How does a small protein hold on to a surface where oily methionine side chains lie beside charged arginines and the exposed backbone of a strand? That is the problem posed by this site on PCu(A)C, a copper chaperone from Xanthomonas. Nothing here was measured: both the structures and the effects on binding come from computation.

Target sequence: MVAASAVKPVACVPQWRDGWVRLPPSPAMPMAAGFGRLHNPCAHTLTVVSARSPAFAEVSLHETTLRAGVSRMREVDALPLAPGNDALLQPGGLHLMLMQPTQPLREGVRLPVTFVLDDGRQVQAELQVRAGKP

Starting minibinder, 65 residues: QNNAVNRILFFAYLVEDKIPKGTSEILETDFRDKNGIRIKAFATVKRKEDGSFEILTLKVEVLPQ

Predicted complex (target, then binder):
């Protein structure tokens, strides 16, 4: 028996960092893309099933793949995060589609986003608006 | 408001580094419309010499739920 090490329980939820928004090429285009990194610090799989933000009418998770010369972007209904692993949301891969902004999107503005797990837990996160290309 | 057109053009913008000016690429995307209906869009897009995109063909299917 190891003596006397008290480990405070920590809620084991995904950790979000480096969140950002790529602006559309024109303000007339009513959508944007969201990027960042989700990390699973837990010893078991965590699964993200949805996201939302008051800054947009709708948020969804999509993945871009290339197969046989065709680029495909498909909606992802569930994003499992293996223990200790990251999901990287980046241009040309996994990303948030951010539909119909409810406010003008200005470079530098920080926007809230909430991720929802398959067990109903909610994770508060943030995106920072960048210029149209990183 | 044609969500498929806007979705295809935005997708082209997101992957523009893979579409040289003067060339065409096939893009496919699926999404849910405002009523929750699954939509699949297929398009050939051309990247013009000024860098902008033109949809040459567009096919839209409703997917089963």
């Amino acid at each position: 028996m190891v003596a006397a090490s008290a480990v405070k329980p920590v809620a084991c939820v995904p950790q979000w960092r480096d969140g950002w928004v790529r602006l559309p090429p024109s303000p007339a285009m009513p959508m944007a893309a969201g990027f960042g990194r989700l990390h699973n610090p837990c010893a078991h799989t965590l699964t993200v099933v949805s996201a939302r933000s008051p800054a947009f009418a709708e948020v969804s998770l999509h993945e871009t793949t290339l197969r046989a010369g065709v680029s495909r972007m498909r909606e992802v209904d569930a994003l499992p995060l293996a223990p200790g692993n990251d999901a990287l949301l980046q241009p040309g891969g996994l990303h948030l589609m951010l539909m119909q902004p409810t406010q003008p999107l200005r470079e530098g503005v920080r926007l809230p986003v909430t991720f929802v797990l398959d067990d109903g837990r909610q994770v508060q996160a943030e995106l920072q608006v960048r210029a149209g290309k990183p | 408001q044609n969500n498929a057109v806007n979705r295809i053009l935005f997708f082209a913008y997101l992957v523009e580094d893979k579409i040289p000016k003067g060339t065409s690429e096939i893009l496919e995307t699926d999404f849910r419309d405002k009523n929750g209906i699954r939509i699949k869009a297929f398009a050939t897009v051309k990247r013009k010499e000024d860098g902008s995109f033109e949809i040459l063909t567009l096919k839209v299917e409703v997917l089963p739920q």

The binder's first helix lays Phe10, Phe11, Tyr13 and Leu14 across the target's strands and loops, while its first strand forms backbone hydrogen bonds with target Ser71 and Met73. Each variant makes one substitution in the binder and is compared with the current lead, which at first is the starting design.

What happens when Phe11, in the first helix, changes to Met?

Prediction: Phe11 to Met is predicted to diminish binding. The phenyl ring lies against target Thr64, Ser71, Arg72 and Met73, and methionine reaches all but Thr64. Binder Tyr13 also loses its contact with target Arg22 and its hydrogen bond to the backbone of target Leu23. A flexible chain may sit less well on this stretch of strand than a flat ring.

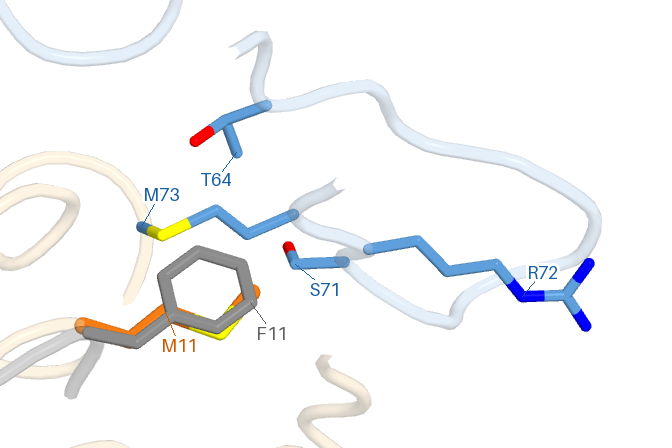
Phe11 to Met, with the old side chain in gray, the new one in orange, and target Thr64, Ser71, Arg72 and Met73 in blue. Only one of the repeated predictions is pictured each time, with dashes for its possible hydrogen bonds; the text follows the consensus of the predictions, so the two can differ.

How does the helix respond to arginine in place of Leu14?

Prediction: Leu14 to Arg is predicted to bind far worse. Leucine rests on target Ala33 and His95. Arginine hydrogen-bonds to His95, but leaves Ala33 and brings its positive charge close to target Arg22, and the salt bridge from binder Glu16 to target Lys133 disappears. Repulsion and lost nonpolar contact probably outweigh the new bond.

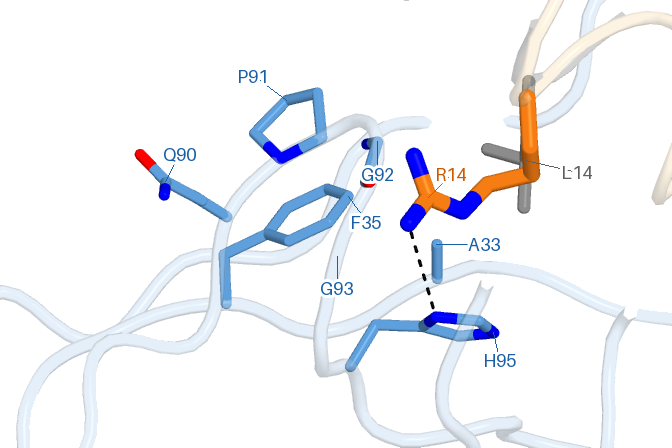
Leu14 to Arg, among target residues including Ala33, Phe35, Gly92 and His95.

What about phenylalanine at the same position?

Prediction: Leu14 to Phe scores below the current lead. The ring keeps target Ala33 and His95 and adds Phe35, Met73, Pro91 and Gly92, while binder Tyr13 loses its hold on target Arg22 and Leu23. Touching more residues need not mean fitting better, and the extra bulk may shift the neighboring part of the helix.

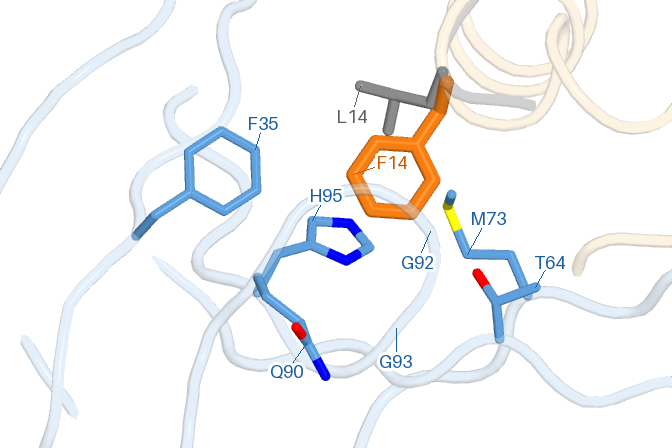
Leu14 to Phe, near target residues including Phe35, Met73, Gly92 and His95.

What if the adjacent Tyr13 becomes aspartate?

Prediction: Tyr13 to Asp leaves predicted binding about the same. Tyrosine covers target Arg22, Pro24 and Pro25 and hydrogen-bonds to the Leu23 backbone. Aspartate retains Pro25, bonds to Arg22 through its own backbone and forms a salt bridge with target Lys133. The new polar interactions seem to make up for the missing ring. Tyr13 stays.

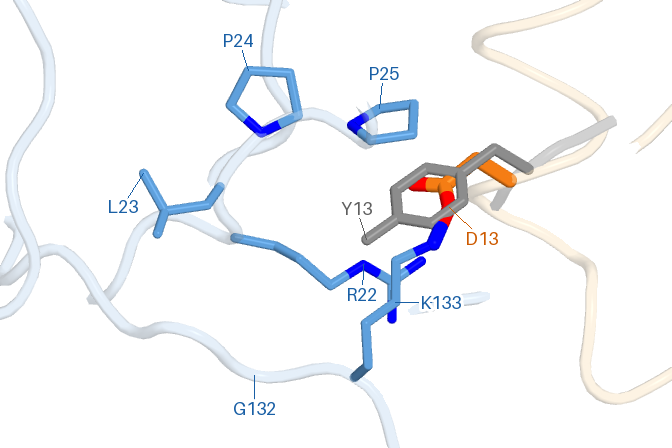
Tyr13 to Asp, with target Arg22, Leu23, Pro24, Pro25 and Lys133.

How does histidine compare with Phe11?

Prediction: Phe11 to His is predicted to improve binding, and this variant becomes the current lead. Histidine gives up target Thr64 but still lies along Ser71, Arg72 and Met73, and it adds a hydrogen bond to Ser71. Binder Thr29 loses its bond to the backbone of target Met73. A ring that is both flat and polar appears to suit this partly polar surface.

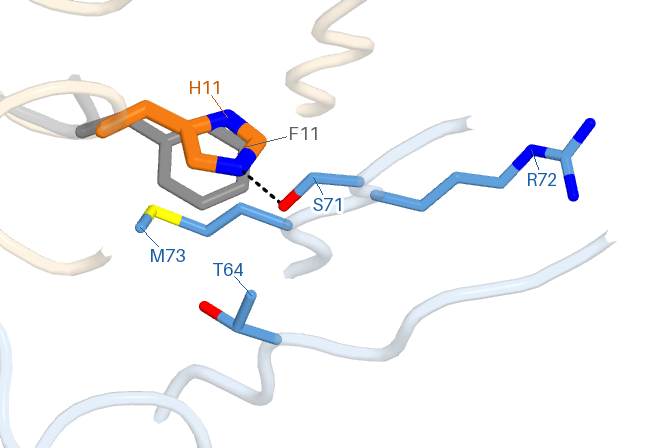
Phe11 to His, beside target Thr64, Ser71, Arg72 and Met73.

What does methionine do in place of Phe10, one step back along the helix?

Prediction: Phe10 to Met comes out ahead and is carried forward with His11. Both side chains meet target Met29, Met31, Ala32 and Ala33, but methionine trades Met97 for Pro24. Binder Leu14 gains a backbone hydrogen bond with target Gly92, and binder Glu16 a salt bridge with target Arg22, though binder Asp17 loses its bridge to target Lys133. A pliable chain may follow this nonpolar patch more closely and let the helix settle.

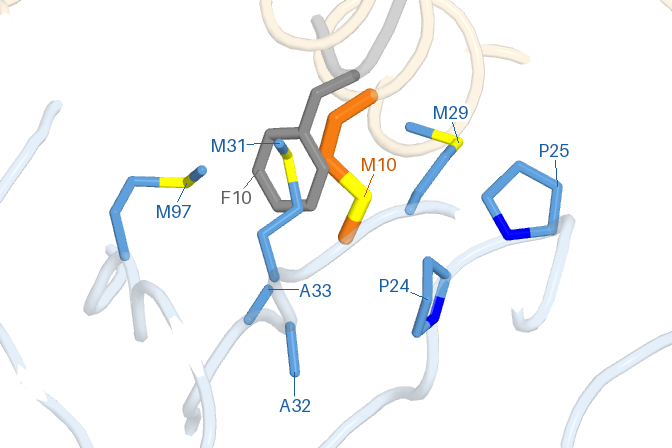
Phe10 to Met, with target Pro24, Met29, Met31, Ala32, Ala33 and Met97.

Does shortening Ile26, in the first strand, to valine matter?

Prediction: Ile26 to Val scores about level with the current lead and is not kept. Either residue touches target Val70 and pairs its backbone with target Ser71, so the extra carbon of isoleucine seems to add little.

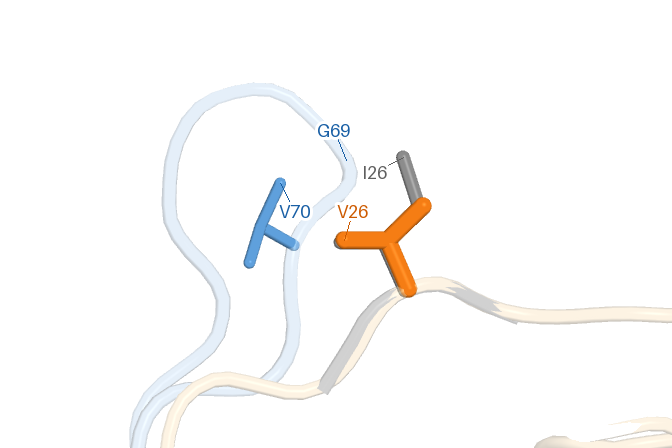
Ile26 to Val, next to target Gly69 and Val70.

What if Ile26 grows to tryptophan?

Prediction: Ile26 to Trp makes no clear difference to predicted binding. The contact with target Val70 and the backbone bond to Ser71 persist. Binder Val15 now meets target Thr64, and binder Glu28 meets Val70, without evident benefit. Position 26 probably contributes mainly through its backbone, and isoleucine remains.

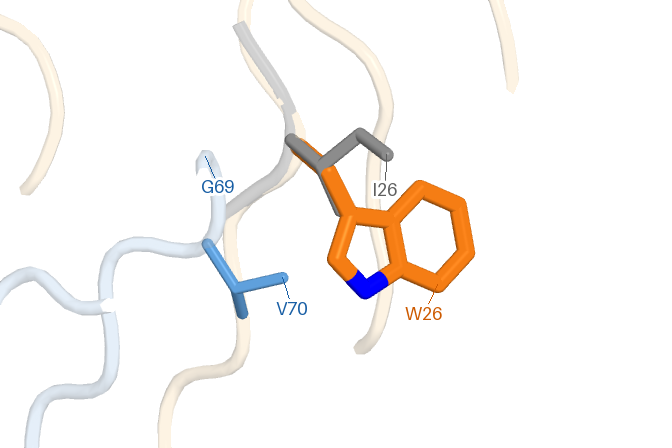
Ile26 to Trp, alongside target Gly69 and Val70.

How does the design fare with valine in place of His11?

Prediction: His11 to Val is predicted to impair binding severely. Valine still touches target Ser71 and Met73, but loses the hydrogen bond to Ser71 and the contact with Arg72. Next door, binder Met10 slips from target Pro24, Met29 and Ala33 and picks up Met97. Valine is short and branches close to the backbone, a shape that helices disfavor, which may explain why the disturbance spreads.

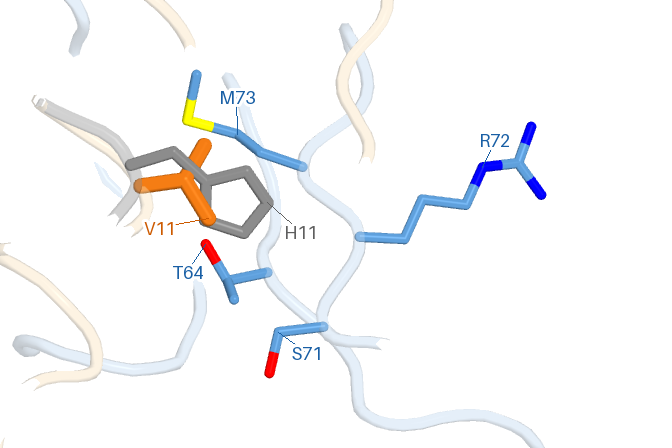
His11 to Val, with target Thr64, Ser71, Arg72 and Met73.

What follows when Asn6, early in the helix, becomes aspartate?

Prediction: Asn6 to Asp is predicted to bind about as well as the current lead, which is unchanged. The two side chains are similar in shape and both lean on target Met29 and Met31. The added charge finds no partner on the target.

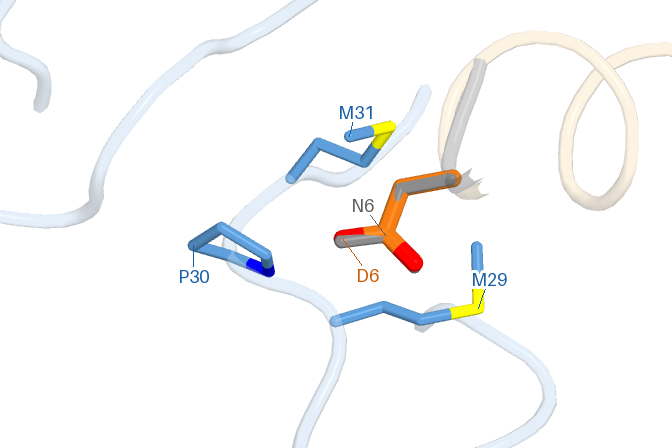
Asn6 to Asp, near target Met29, Pro30 and Met31.

What does glutamine do in place of Val15, farther along the helix?

Prediction: Val15 to Gln comes out about even. Valine only grazes target Thr64, Ser71 and Gly92, whereas glutamine hydrogen-bonds to Ser71. That bond may do no more than repay the cost of taking polar groups out of water, and the substitution is not retained.

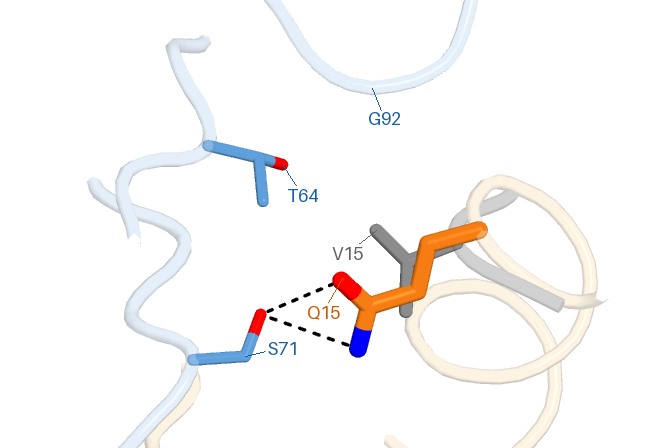
Val15 to Gln, with target Thr64, Ser71 and Gly92.

How does isoleucine compare with Met10?

Prediction: Met10 to Ile falls far behind. Isoleucine keeps target Met29 and Met31 and gains Met97, but no longer reaches Pro24, Ala32 or Ala33. Binder Tyr13 also leaves Pro24, and binder Glu16 loses its salt bridge with target Arg22. Since both side chains are nonpolar and similar in volume, shape is the likely cause.

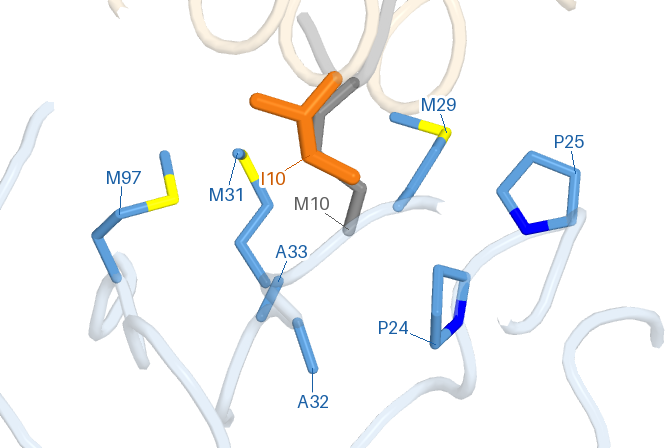
Met10 to Ile, among target Pro24, Met29, Met31, Ala32, Ala33 and Met97.

And what if Met10 becomes valine?

Prediction: Met10 to Val scores far below the current lead. Valine touches only target Met31 and Met97. The backbone bond from binder Leu14 to target Gly92 is lost, as are the salt bridges from binder Glu16 and Arg32 to target Arg22 and Glu75. Like isoleucine, valine branches early and misses target Ala32 and Ala33, which suggests that reaching these alanines matters.

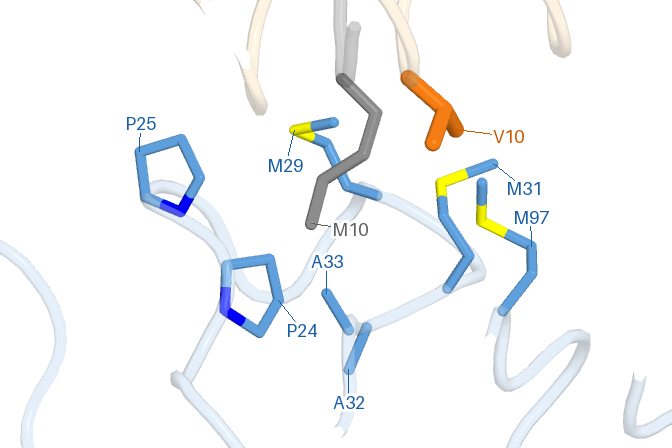
Met10 to Val, with target Pro24, Met29, Met31, Ala32, Ala33 and Met97.

What is the effect of changing Glu25, in the first strand, to methionine?

Prediction: Glu25 to Met is predicted to boost binding, and it joins Met10 and His11 in the current lead. Glutamate hardly engages target Leu66, Gly69, Val70 or Ser71, while methionine settles against Leu66. Along the helix, binder Asn6, Arg7 and Tyr13 gain interactions with target Pro30, Met31 and Arg22, respectively, although binder Met10 leaves target Pro24 and binder Glu16 loses its bridge to Arg22. Giving the leucine a nonpolar neighbor in place of a charge plausibly accounts for the gain.

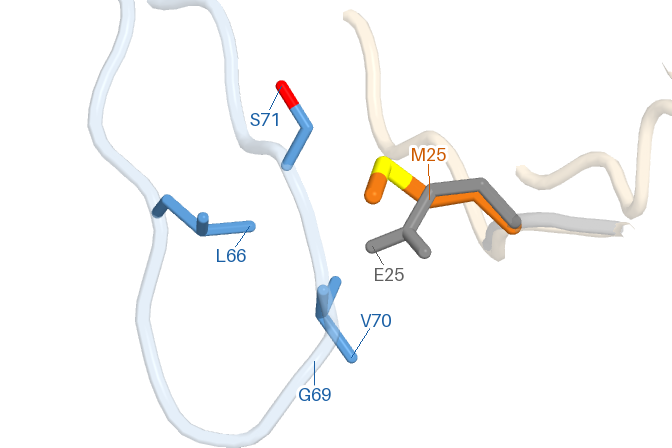
Glu25 to Met, beside target Leu66, Gly69, Val70 and Ser71.

What happens with tryptophan in place of Asn6?

Prediction: Asn6 to Trp leaves predicted binding essentially unchanged and is set aside. Asparagine now touches target Met29 and Pro30, and the large ring extends this to Ala28 and Met31. Meanwhile binder Tyr13 loses target Pro24 and binder Glu16 loses its salt bridge with target Lys133, so gains and losses may cancel.

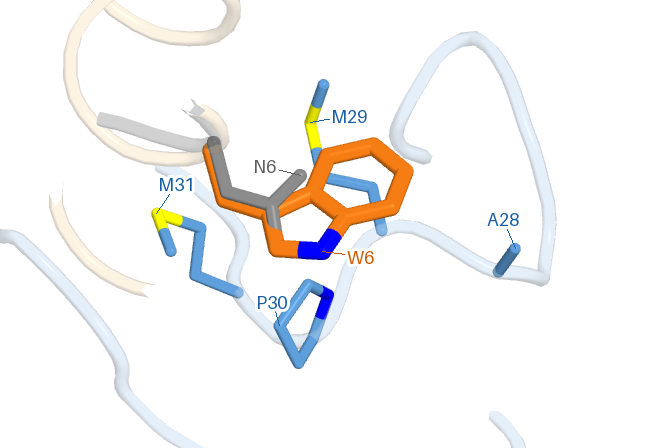
Asn6 to Trp, along target Ala28, Met29, Pro30 and Met31.

How does aspartate in place of Asn6 fare now that the binder carries Met25?

Prediction: Asn6 to Asp again scores on a par with the current lead. Both residues contact target Met29 and Pro30. This loop seems fairly indifferent to the side chain offered at position 6, and asparagine stays.

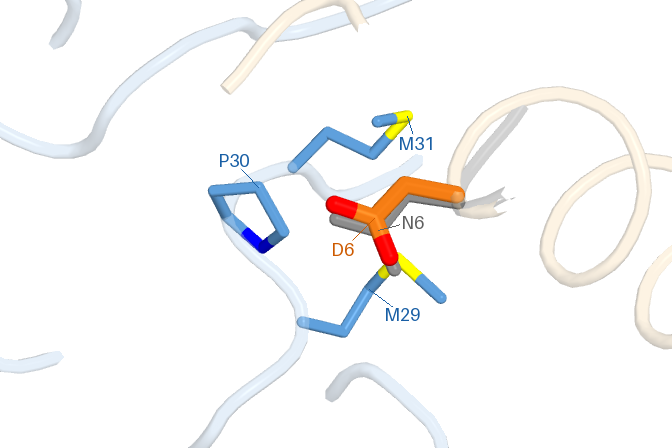
Asn6 to Asp, with target Met29, Pro30 and Met31.

What about valine in place of Ile26, with Met25 beside it?

Prediction: Ile26 to Val is once more about neutral for predicted binding and is not adopted. The contact with target Val70 and the backbone bond to Ser71 survive. The salt bridge from binder Glu16 to target Lys133 drops out at no apparent cost.

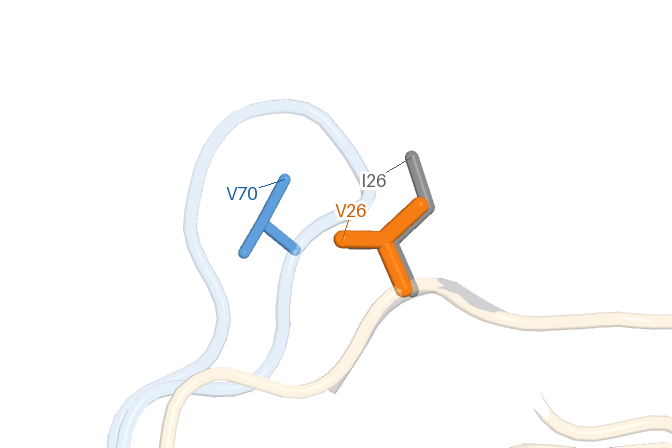
Ile26 to Val, next to target Val70.

What if the next strand residue, Leu27, becomes glutamate?

Prediction: Leu27 to Glu is predicted to bind worse. Neither side chain does more than brush target Ser71, so direct contacts do not explain the result. Contacts along the helix rearrange, with binder Tyr13 losing its hydrogen bonds to target Arg22 and Leu23. Leucine may help support the binder's own fold.

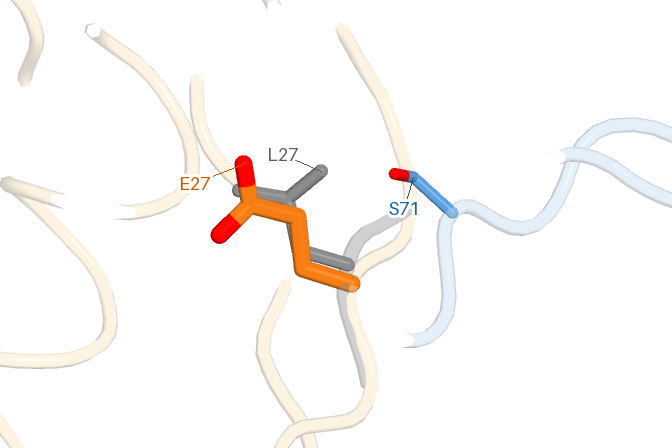
Leu27 to Glu, near target Ser71.

How does the strand respond to threonine in place of Ile26?

Prediction: Ile26 to Thr roughly ties with the current lead, which stands. Threonine is more polar, yet preserves the contact with target Val70 and the backbone bond to Ser71, while a few helix contacts come and go. As with valine and tryptophan, backbone pairing seems to count for more than the side chain.

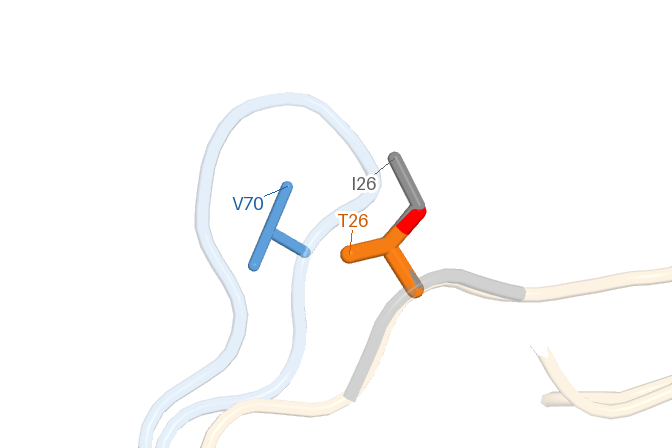
Ile26 to Thr, beside target Val70.

The best design overall combines Phe10 to Met, Phe11 to His and Glu25 to Met. It is predicted to bind far better than the starting design, and its interface is modelled with confidence.

Final sequence: QNNAVNRILMHAYLVEDKIPKGTSMILETDFRDKNGIRIKAFATVKRKEDGSFEILTLKVEVLPQ

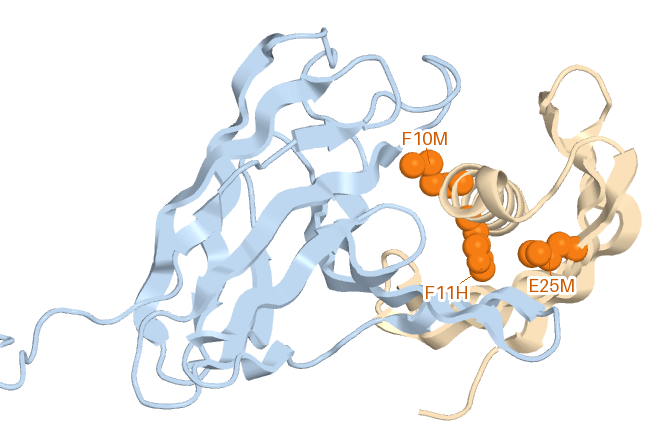
The whole final complex, with the target in pale blue, the binder in pale orange and the side chains that differ from the start as orange spheres.

What, then, does this target want from a binder?

The predictions favor a helix anchored at binder positions 10, 11 and 14. Position 10 does best with methionine, a long, flexible nonpolar chain that reaches target Ala32 and Ala33. Position 11 favors a flat ring, especially histidine with its hydrogen bond to target Ser71. At position 14, a moderately sized nonpolar leucine against target Ala33 and His95 outperforms both alternatives tried.

Beside the helix, the predictions favor a strand whose backbone pairs with target Ser71 and Met73 through binder positions 26, 28 and 30, with methionine at 25 against target Leu66 and leucine kept at 27. Binder Glu28 and Asp30 form modelled salt bridges with target Arg72, though no variant tests them. Binder positions 6, 13, 15 and 26 tolerate the substitutions tried, and added contacts there bring no predicted gain. The choices to avoid in the binder, by these predictions, are side chains that branch near the backbone at 10 or 11, methionine at 11, a positive charge or bulky ring at 14, and glutamate at 25 or 27.